# Designing a minibinder against a bacterial DinB-like protein

The starting design is a helical minibinder of 66 residues, set against a largely loop-built surface of a bacterial DinB-like domain-containing protein. All structures and outcomes described here are computed predictions, not laboratory measurements.

Target sequence: MEAAYFKRQLAINRDRIAALARGVPEEQACWKPDPESWSILEVVNHLADEEELDFPARLKIIIEKSEKPWTPIDPEAWVIEGQYNEKDLYESLTRYMTLRNANLEWLDSVENPDWDMVYEAPFGEIKAGDMFVSWVIHDLLHLRQLVELQRLYLEDRIKPFRLDYAGDMGIPEEEPVKIETE

Starting binder sequence: RIKPDARLPDALEESSQYISIFARIAVRNGGDEIMAELRPKLSPETYERLRKRYERAKRRYERRRR

This is the structural model for those sequences.
């Protein structure tokens, strides 16, 4: 039951990621708010490499009860070594979409997976279900990042205009509407 | 309480991804106590990398609880 919901989230979030990245001008796509941050383009390529080499690849190992060790990955190093910020956004997004679509087809082909199947990683036990929901939530973490990158880019471009009317950029949504000065 | 695998120290020495994953796990599961247990098992360089990630994750975790 829960698996069908999470599979739908992967399909929906694929489309949300594409909507936030498709057609972004090159100048904006490669823009970084500071040296330690990623650009939109770097996020898209990170998502593509994670789609190929991390979540679904490792989930398959767990579900298939393979004794194969996980292939070592280094996502932070890939950003530099893969020159993510020099890639073409359209091609990068196409690669991501193609990989996600293939993974959704694979998920459809898996009959009654044992979500409680355990893999013994060095950091502890991880279940197939843990990997699966982590994959889904990872999309949301990067969706938040993509929205923030767009907000920051706009703020940098709209000077000297002010954003006070829009709301408090630093207050979480669950904060009370009427926040007193304390 | 987490019971880390005997392979954990070597894995942390070899993989920045495992450093990041374990830092988040440690915040929610044993915290400073687990970090202290790991310190003598890691090179100073690797421990410092883990500690920085752990402190960042801890600050974020504690902020969200307020």
């Amino acid at each position: 039951m829960e698996a069908a919901y999470f599979k739908r989230q992967l399909a929906i979030n694929r489309d949300r990621i594409a909507a936030l990245a498709r057609g972004v001008p090159e100048e904006q796509a490669c823009w970084k708010p500071d040296p330690e941050s990623w650009s939109i383009l770097e996020v898209v390529n990170h998502l593509a490499d994670e789609e190929e080499l991390d979540f679904p690849a490792r989930l398959k190992i767990i579900i298939e009860k393979s004794e194969k060790p996980w292939t070592p990955i280094d996502p932070e190093a890939w950003v530099i070594e893969g020159q993510y910020n020099e890639k073409d956004l359209y091609e990068s997004l196409t690669r991501y979409m193609t990989l996600r679509n293939a993974n959704l087809e694979w998920l459809d082909s898996v009959e009654n997976p044992d979500w409680d199947m355990v893999y013994e990683a060095p950091f502890g036990e991880i279940k197939a279900g843990d990997m699966f929901v982590s994959w889904v939530i990872h999309d949301l973490l990067h969706l938040r990042q993509l929205v923030e990158l767009q907000r920051l880019y706009l703020e940098d471009r709209i000077k000297p205009f002010r954003l006070d009317y829009a709301g408090d950029m630093g207050i979480p949504e669950e904060e009370p509407v009427k926040i007193e000065t304390e | 309480r987490i019971k880390p695998d005997a392979r954990l120290p070597d894995a942390l020495e070899e993989s920045s991804q495992y450093i990041s994953i374990f830092a988040r796990i440690a915040v929610r599961n044993g915290g400073d106590e687990i970090m202290a247990e790991l310190r003598p098992k890691l090179s100073p360089e690797t421990y410092e990398r883990l500690r920085k990630r752990y402190e960042r994750a801890k600050r974020r975790y504690e902020r969200r609880r307020r």

The binder's D5, R7, A11 and Y18 gather around target P122, with R7 also hydrogen-bonding to the backbone of target E120. From the binder's second helix, Y18, I21, F22 and I25 cover target F123. Binder S16 hydrogen-bonds to target D74, while binder Q17 rests on target I73 and hydrogen-bonds to target D54 and R58. In the fourth helix, binder R53 forms a salt bridge with target E76. Each step makes substitutions in the binder and is judged against the best design so far.

Step 1. R7F+L8K+Q17F+I21W is predicted to weaken binding greatly. The variant cannot be placed reliably on the target, so its contacts are unknown. Phenylalanine cannot reproduce the side-chain hydrogen bonds of binder R7 or Q17, and tryptophan may crowd target F123, but the four effects cannot be separated. The starting design stays.

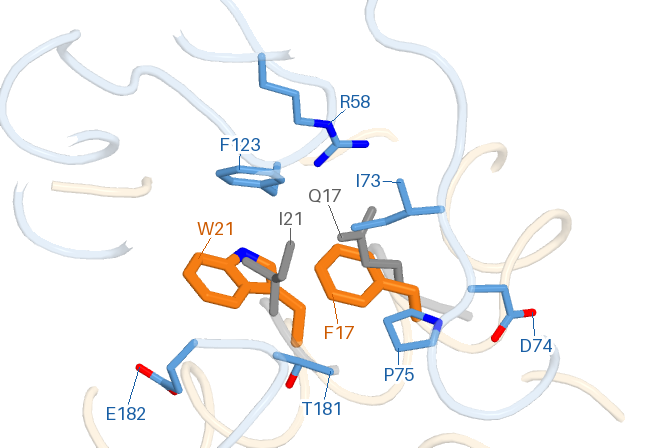
Q17F and I21W near target R58, I73 and F123, with old side chains gray, new ones orange and target residues blue. These views use one predicted model apiece and draw its polar contacts as dashes; a bond that most other predictions lack is treated as absent in the text.

Step 2. S16G+Y18D gives a better predicted binder. Binder D18 gives up the tyrosine's contact with target P122, still touches F123, and forms a salt bridge with target R58. Position 16 loses its hydrogen bond to target D74, but the backbones of binder G16 and Q17 now bond to the backbone of target I73, and binder E14 and S15 settle against target P72. The smaller residues plausibly allow a closer approach while pairing opposite charges. Both are carried forward.

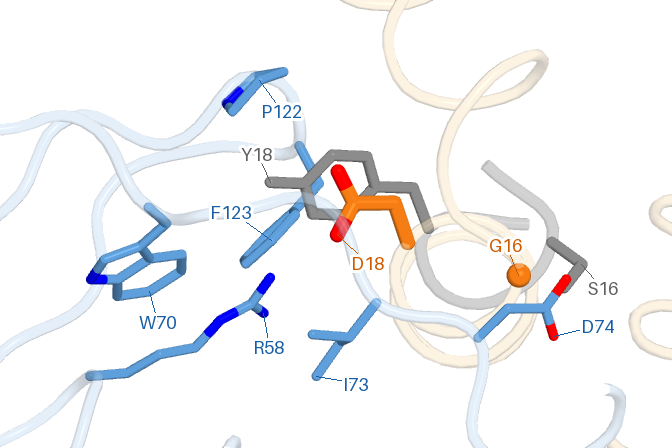
Y18D and S16G with target R58, I73, D74, P122 and F123.

Step 3. Q17M+R49F is expected to reduce affinity sharply, and is dropped. No dependable bound arrangement emerges. In the best design so far, binder Q17 hydrogen-bonds to target D54 and binder R49 pairs with target D74. Both replacements are nonpolar, which probably suits these acidic partners badly.

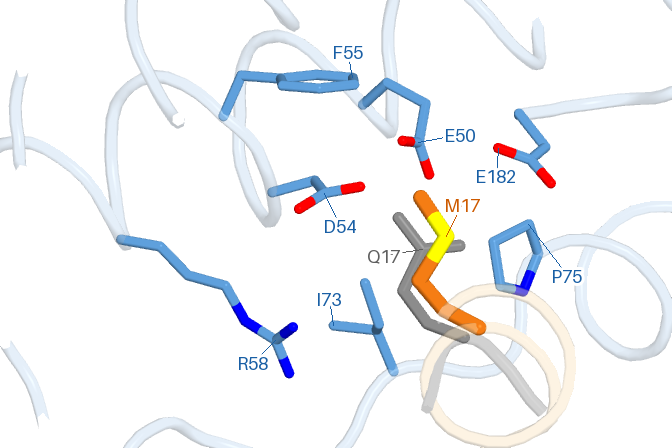
Q17M with target D54, R58, I73 and P75.

Step 4. For I2E+R53K, the predicted effect is positive, and both substitutions are kept. Binder I2 only grazes target F123, and the glutamate replacing it has no lasting contact. Binder K53 preserves the arginine's salt bridge with target E76, so either basic side chain can serve here. These contacts do not explain the gain.

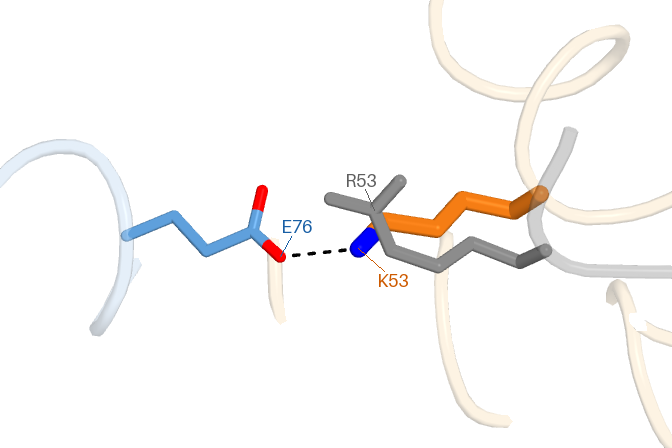
R53K beside target E76.

Step 5. I25R+R39E+R65Q is predicted to strengthen binding and becomes the best design so far. Like the isoleucine, binder R25 lies against target F123, but it adds a hydrogen bond to the backbone of target E125. Arginine suits such an edge, offering a hydrocarbon stem and a polar tip. Binder positions 39 and 65 remain out of contact. Elsewhere, binder K53 reaches target E182, and binder R60 loses a salt bridge with target E180. R25 is a plausible source of the gain, though it is not tested alone.

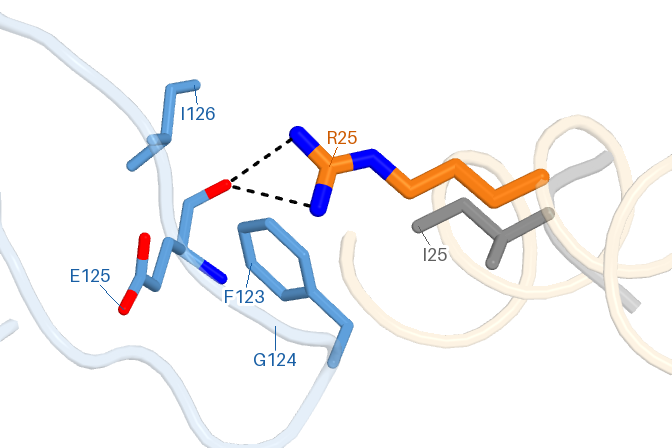
I25R with target F123, G124, E125 and I126.

Step 6. D5N+D18F makes a much poorer predicted binder and is set aside. Binder F18 touches target P122 and F123 but cannot keep the salt bridge to R58. Binder N5 merely brushes target P122 and its neighbours, and binder R7 slips off that proline. Binder Q17 gains a hydrogen bond to target R58, yet S15 leaves target P72 and G16 loses its backbone bond to target I73. The ring at 18 may hold the binder away from that loop.

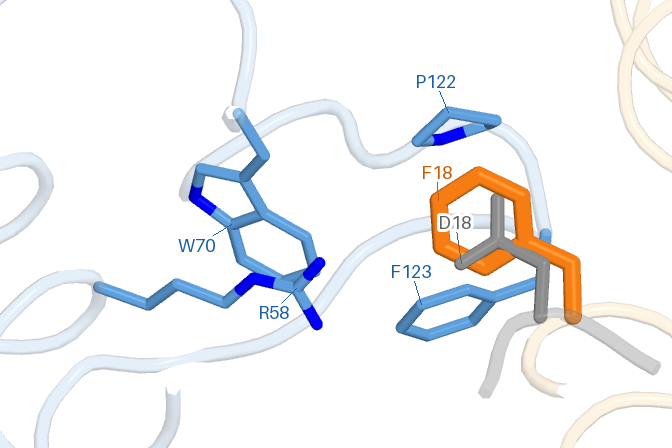
D18F with target R58, W70, P122 and F123.

Step 7. R7K+G16T+R25A+R56A is predicted to be very harmful and is not kept. The binding geometry becomes uncertain. Alanines remove the reach of binder R25 toward target E125 and of binder R56 toward target E175. Lysine may not reproduce binder R7's bond to the target backbone, and threonine adds a branched side chain beside target I73. Any of these could contribute.

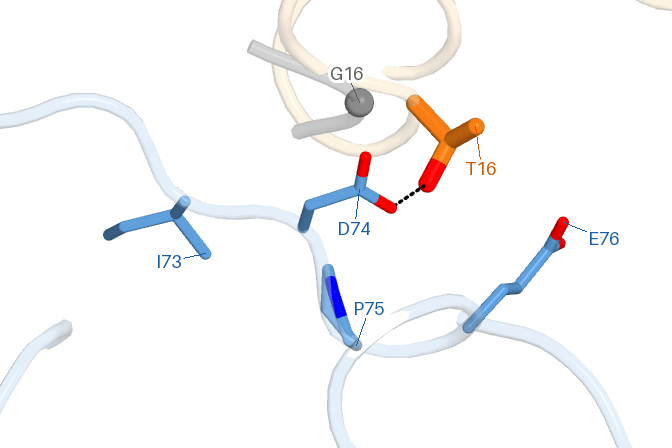
G16T with target I73, D74, P75 and E76.

Step 8. With E14V+G16D+R56N+R60F, the predicted effect is strongly negative, so the best design so far stands. There is no trustworthy complex to inspect. Binder E14 had touched target P72, while R56 and R60 both met target E175, the latter through a salt bridge. Removing both arginines and putting an aspartate near target D74 probably worsens the charge match with this acidic surface.

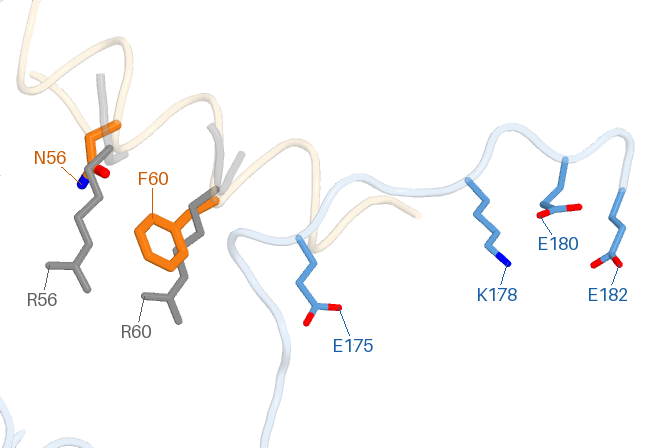
R56N and R60F with target E175, K178, E180 and E182.

Step 9. S15F+R49N+R63K is expected to reduce affinity substantially and is discarded. No clear docking position is found. Binder S15 had fitted against target P72 and hydrogen-bonded to the I73 backbone, a role phenylalanine seems ill suited to. Asparagine at binder position 49 cannot keep the salt bridges to target D74 and E76. R63K, whose arginine pairs with target E174, at least conserves charge.

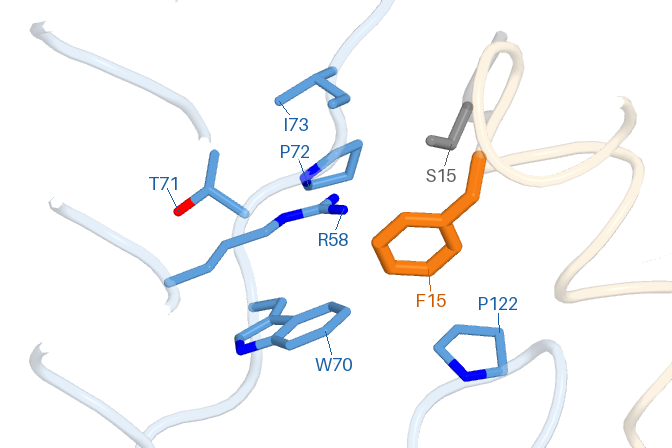
S15F with target W70, P72, I73 and P122.

Step 10. G16S+D18Y, which restores the starting residues at both positions, is predicted to weaken binding markedly. Binder S16 again bonds to target D74, Y18 to no charged partner, and Q17 to target R58, with the tyrosine lying over target P122 and F123. Gone are the salt bridge to R58, the backbone bonds to target I73, and the contacts of binder E14 and S15 with target P72. This mirrors step 2 and supports G16 and D18 as a pair, without dividing the credit. Both stay.

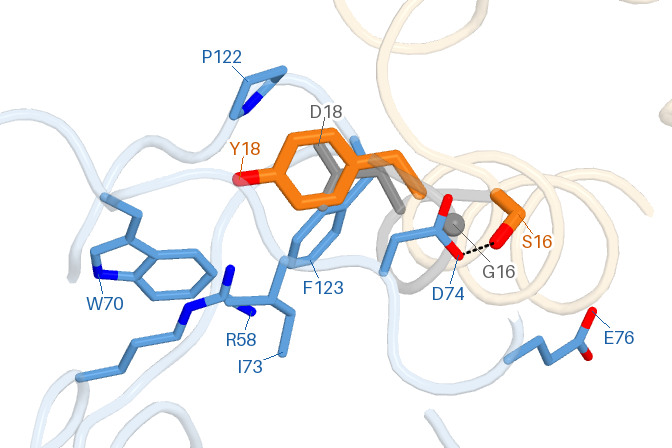
D18Y and G16S with target R58, I73, D74, P122 and F123.

Step 11. R7K+G16F yields a far poorer predicted binder and is rejected. Its placement is unresolved. Phenylalanine brings bulk to where binder G16 meets the backbone of target I73, and lysine may alter binder R7's hold on target E120 and P122. Step 7 also changes both positions, so their effects remain entangled.

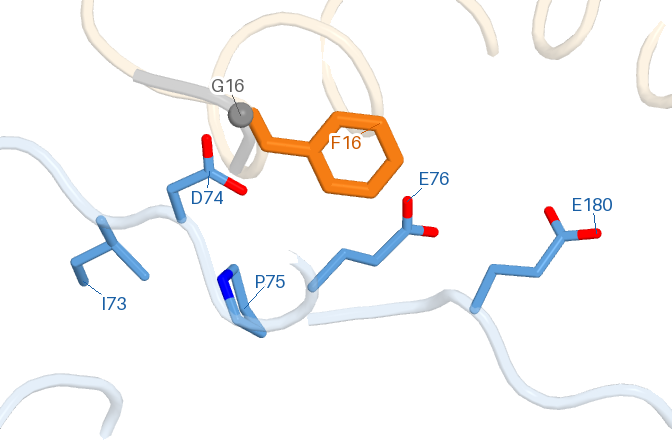
G16F with target I73, D74, P75 and E76.

Step 12. P4V+A11M+E14A+K41L is expected to enhance affinity, and all four are carried forward. Binder A11 touched target P122, whereas the longer M11 spans both P72 and P122, a reasonable fit of a flexible nonpolar chain to proline rings. Binder A14 keeps the glutamate's contact with target P72, and positions 4 and 41 stay clear of the target. Binder L8 gains contact with target P122, and D18 loses contact with target F123. Binder K53 trades its bond to the target's E182 backbone for a salt bridge with E180. The methionine may drive the gain, but is not isolated.

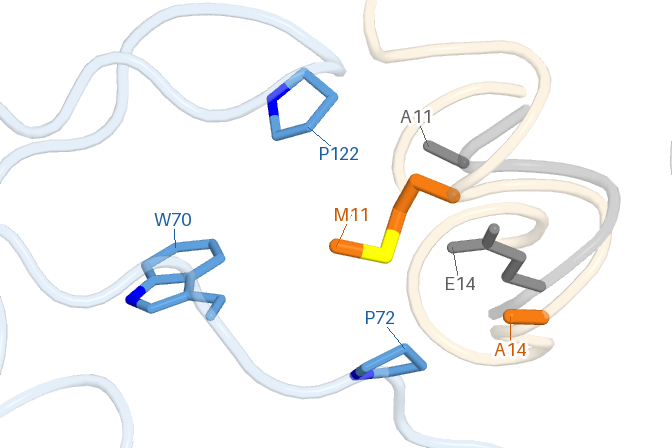
A11M and E14A with target W70, P72 and P122.

Step 13. L8G+Q17L+R49N+K52E is predicted to be severely harmful and goes no further. The binder shifts on the target. Glycine at 8 gives up most of the leucine's contact with target P122 and F123, binder D5 and R7 leave P122, and R7 loses its bond to target E120. Binder N49 loses the salt bridges to target D74 and E76, while position 52 makes no contact either way. Binder L17 retains the backbone bond to target I73. New contacts from binder D18 and R25 around target F123 apparently cannot make up for the losses.

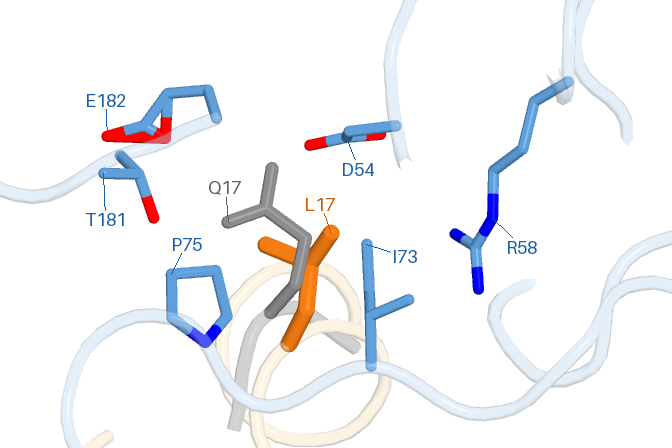
Q17L with target D54, R58, I73, P75 and E182.

Step 14. The predicted effect of G16H+Q17W+R56H is heavily negative, and the variant is dropped. Both backbone bonds to target I73 survive, binder H16 adds a hydrogen bond to target D74, and binder W17 reaches target D54 and V177. A larger residue can therefore fit at 16. However, binder H56 loses the arginine's salt bridges to target E175, E180 and E182, binder R49 parts from target D74, and M11 leaves target P72. Histidine is shorter and mostly uncharged, so lost charge pairing may outweigh the added contacts.

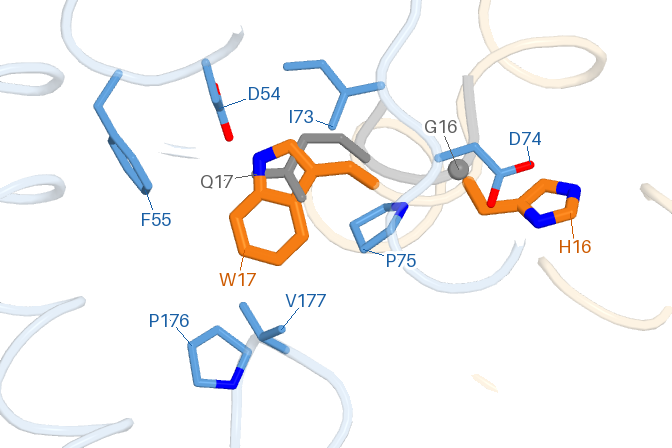
Q17W and G16H with target D54, I73, D74, P75 and V177.

Step 15. A14F+I21Y+K52D+R63Q is predicted to weaken binding considerably and is not adopted. Binder F14 still meets target P72, and Y21 still meets target F123. Binder positions 52 and 63 lack stable contacts before and after. Binder M11 moves from target P72 to F123, R25 gains contacts with target F123 and G124, and R56 loses its salt bridge with target E182. These modest changes do not readily explain so large a fall, though reduced positive charge may play a part.

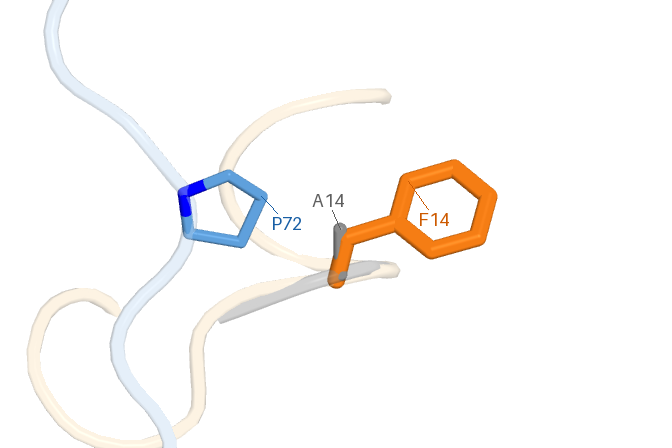
A14F beside target P72.

Step 16. G16L+Q17N+R64Q is expected to reduce affinity greatly and is also left behind. No binding mode is predicted with confidence. Binder R64 has no regular partner, so suspicion falls on the pair bonded to the backbone of target I73. Leucine adds bulk at 16, and the shorter asparagine at 17 may fit less well against target I73 and P75.

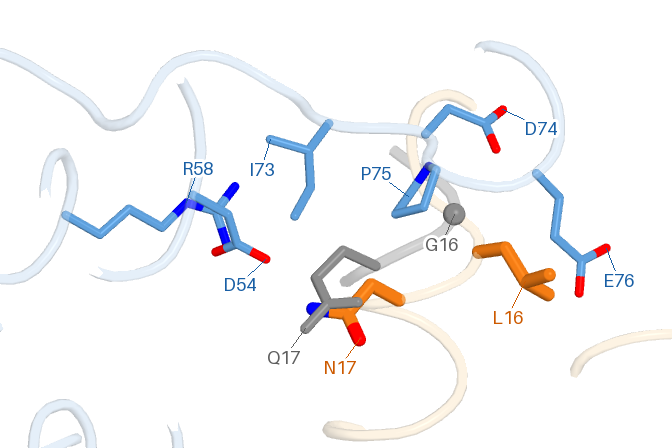
G16L and Q17N with target D54, R58, I73, D74 and P75.

The best design overall comes from step 12 and carries I2E+P4V+A11M+E14A+S16G+Y18D+I25R+R39E+K41L+R53K+R65Q. It is a far better predicted binder than the starting design, with a confidently modelled interface.

Final binder sequence: REKVDARLPDMLEASGQDISIFARRAVRNGGDEIMAELEPLLSPETYERLRKKYERAKRRYERRQR

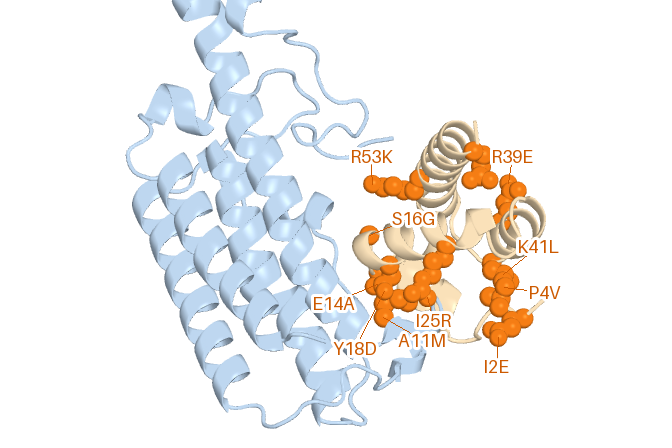
The whole final complex, with the target pale blue, the binder pale orange and side chains that differ from the start as orange spheres.

The predictions favor a binder that engages three parts of this target. At target P122 and F123, they favor nonpolar cover from binder L8, M11, I21 and F22, with M11 extending to target P72. Binder R7 and R25 flank this patch, combining long stems with hydrogen bonds to the target backbone at E120 and E125.

Along target P72 to P75, they favor small residues at binder positions 14 to 16, followed by Q17, with backbone bonds to target I73. Glycine at 16 together with aspartate at 18, facing target R58, is the best-supported choice, since both introducing and reversing the pair point the same way.

Opposite target D74, E76, E175, E180 and E182, they favor long basic side chains at binder positions 49, 53 and 56. They argue against aromatic residues at 18, added bulk at 14 to 17, and loss of the arginines at 49 and 56. Because every step combines substitutions, these preferences are firmer as a pattern than for any single position.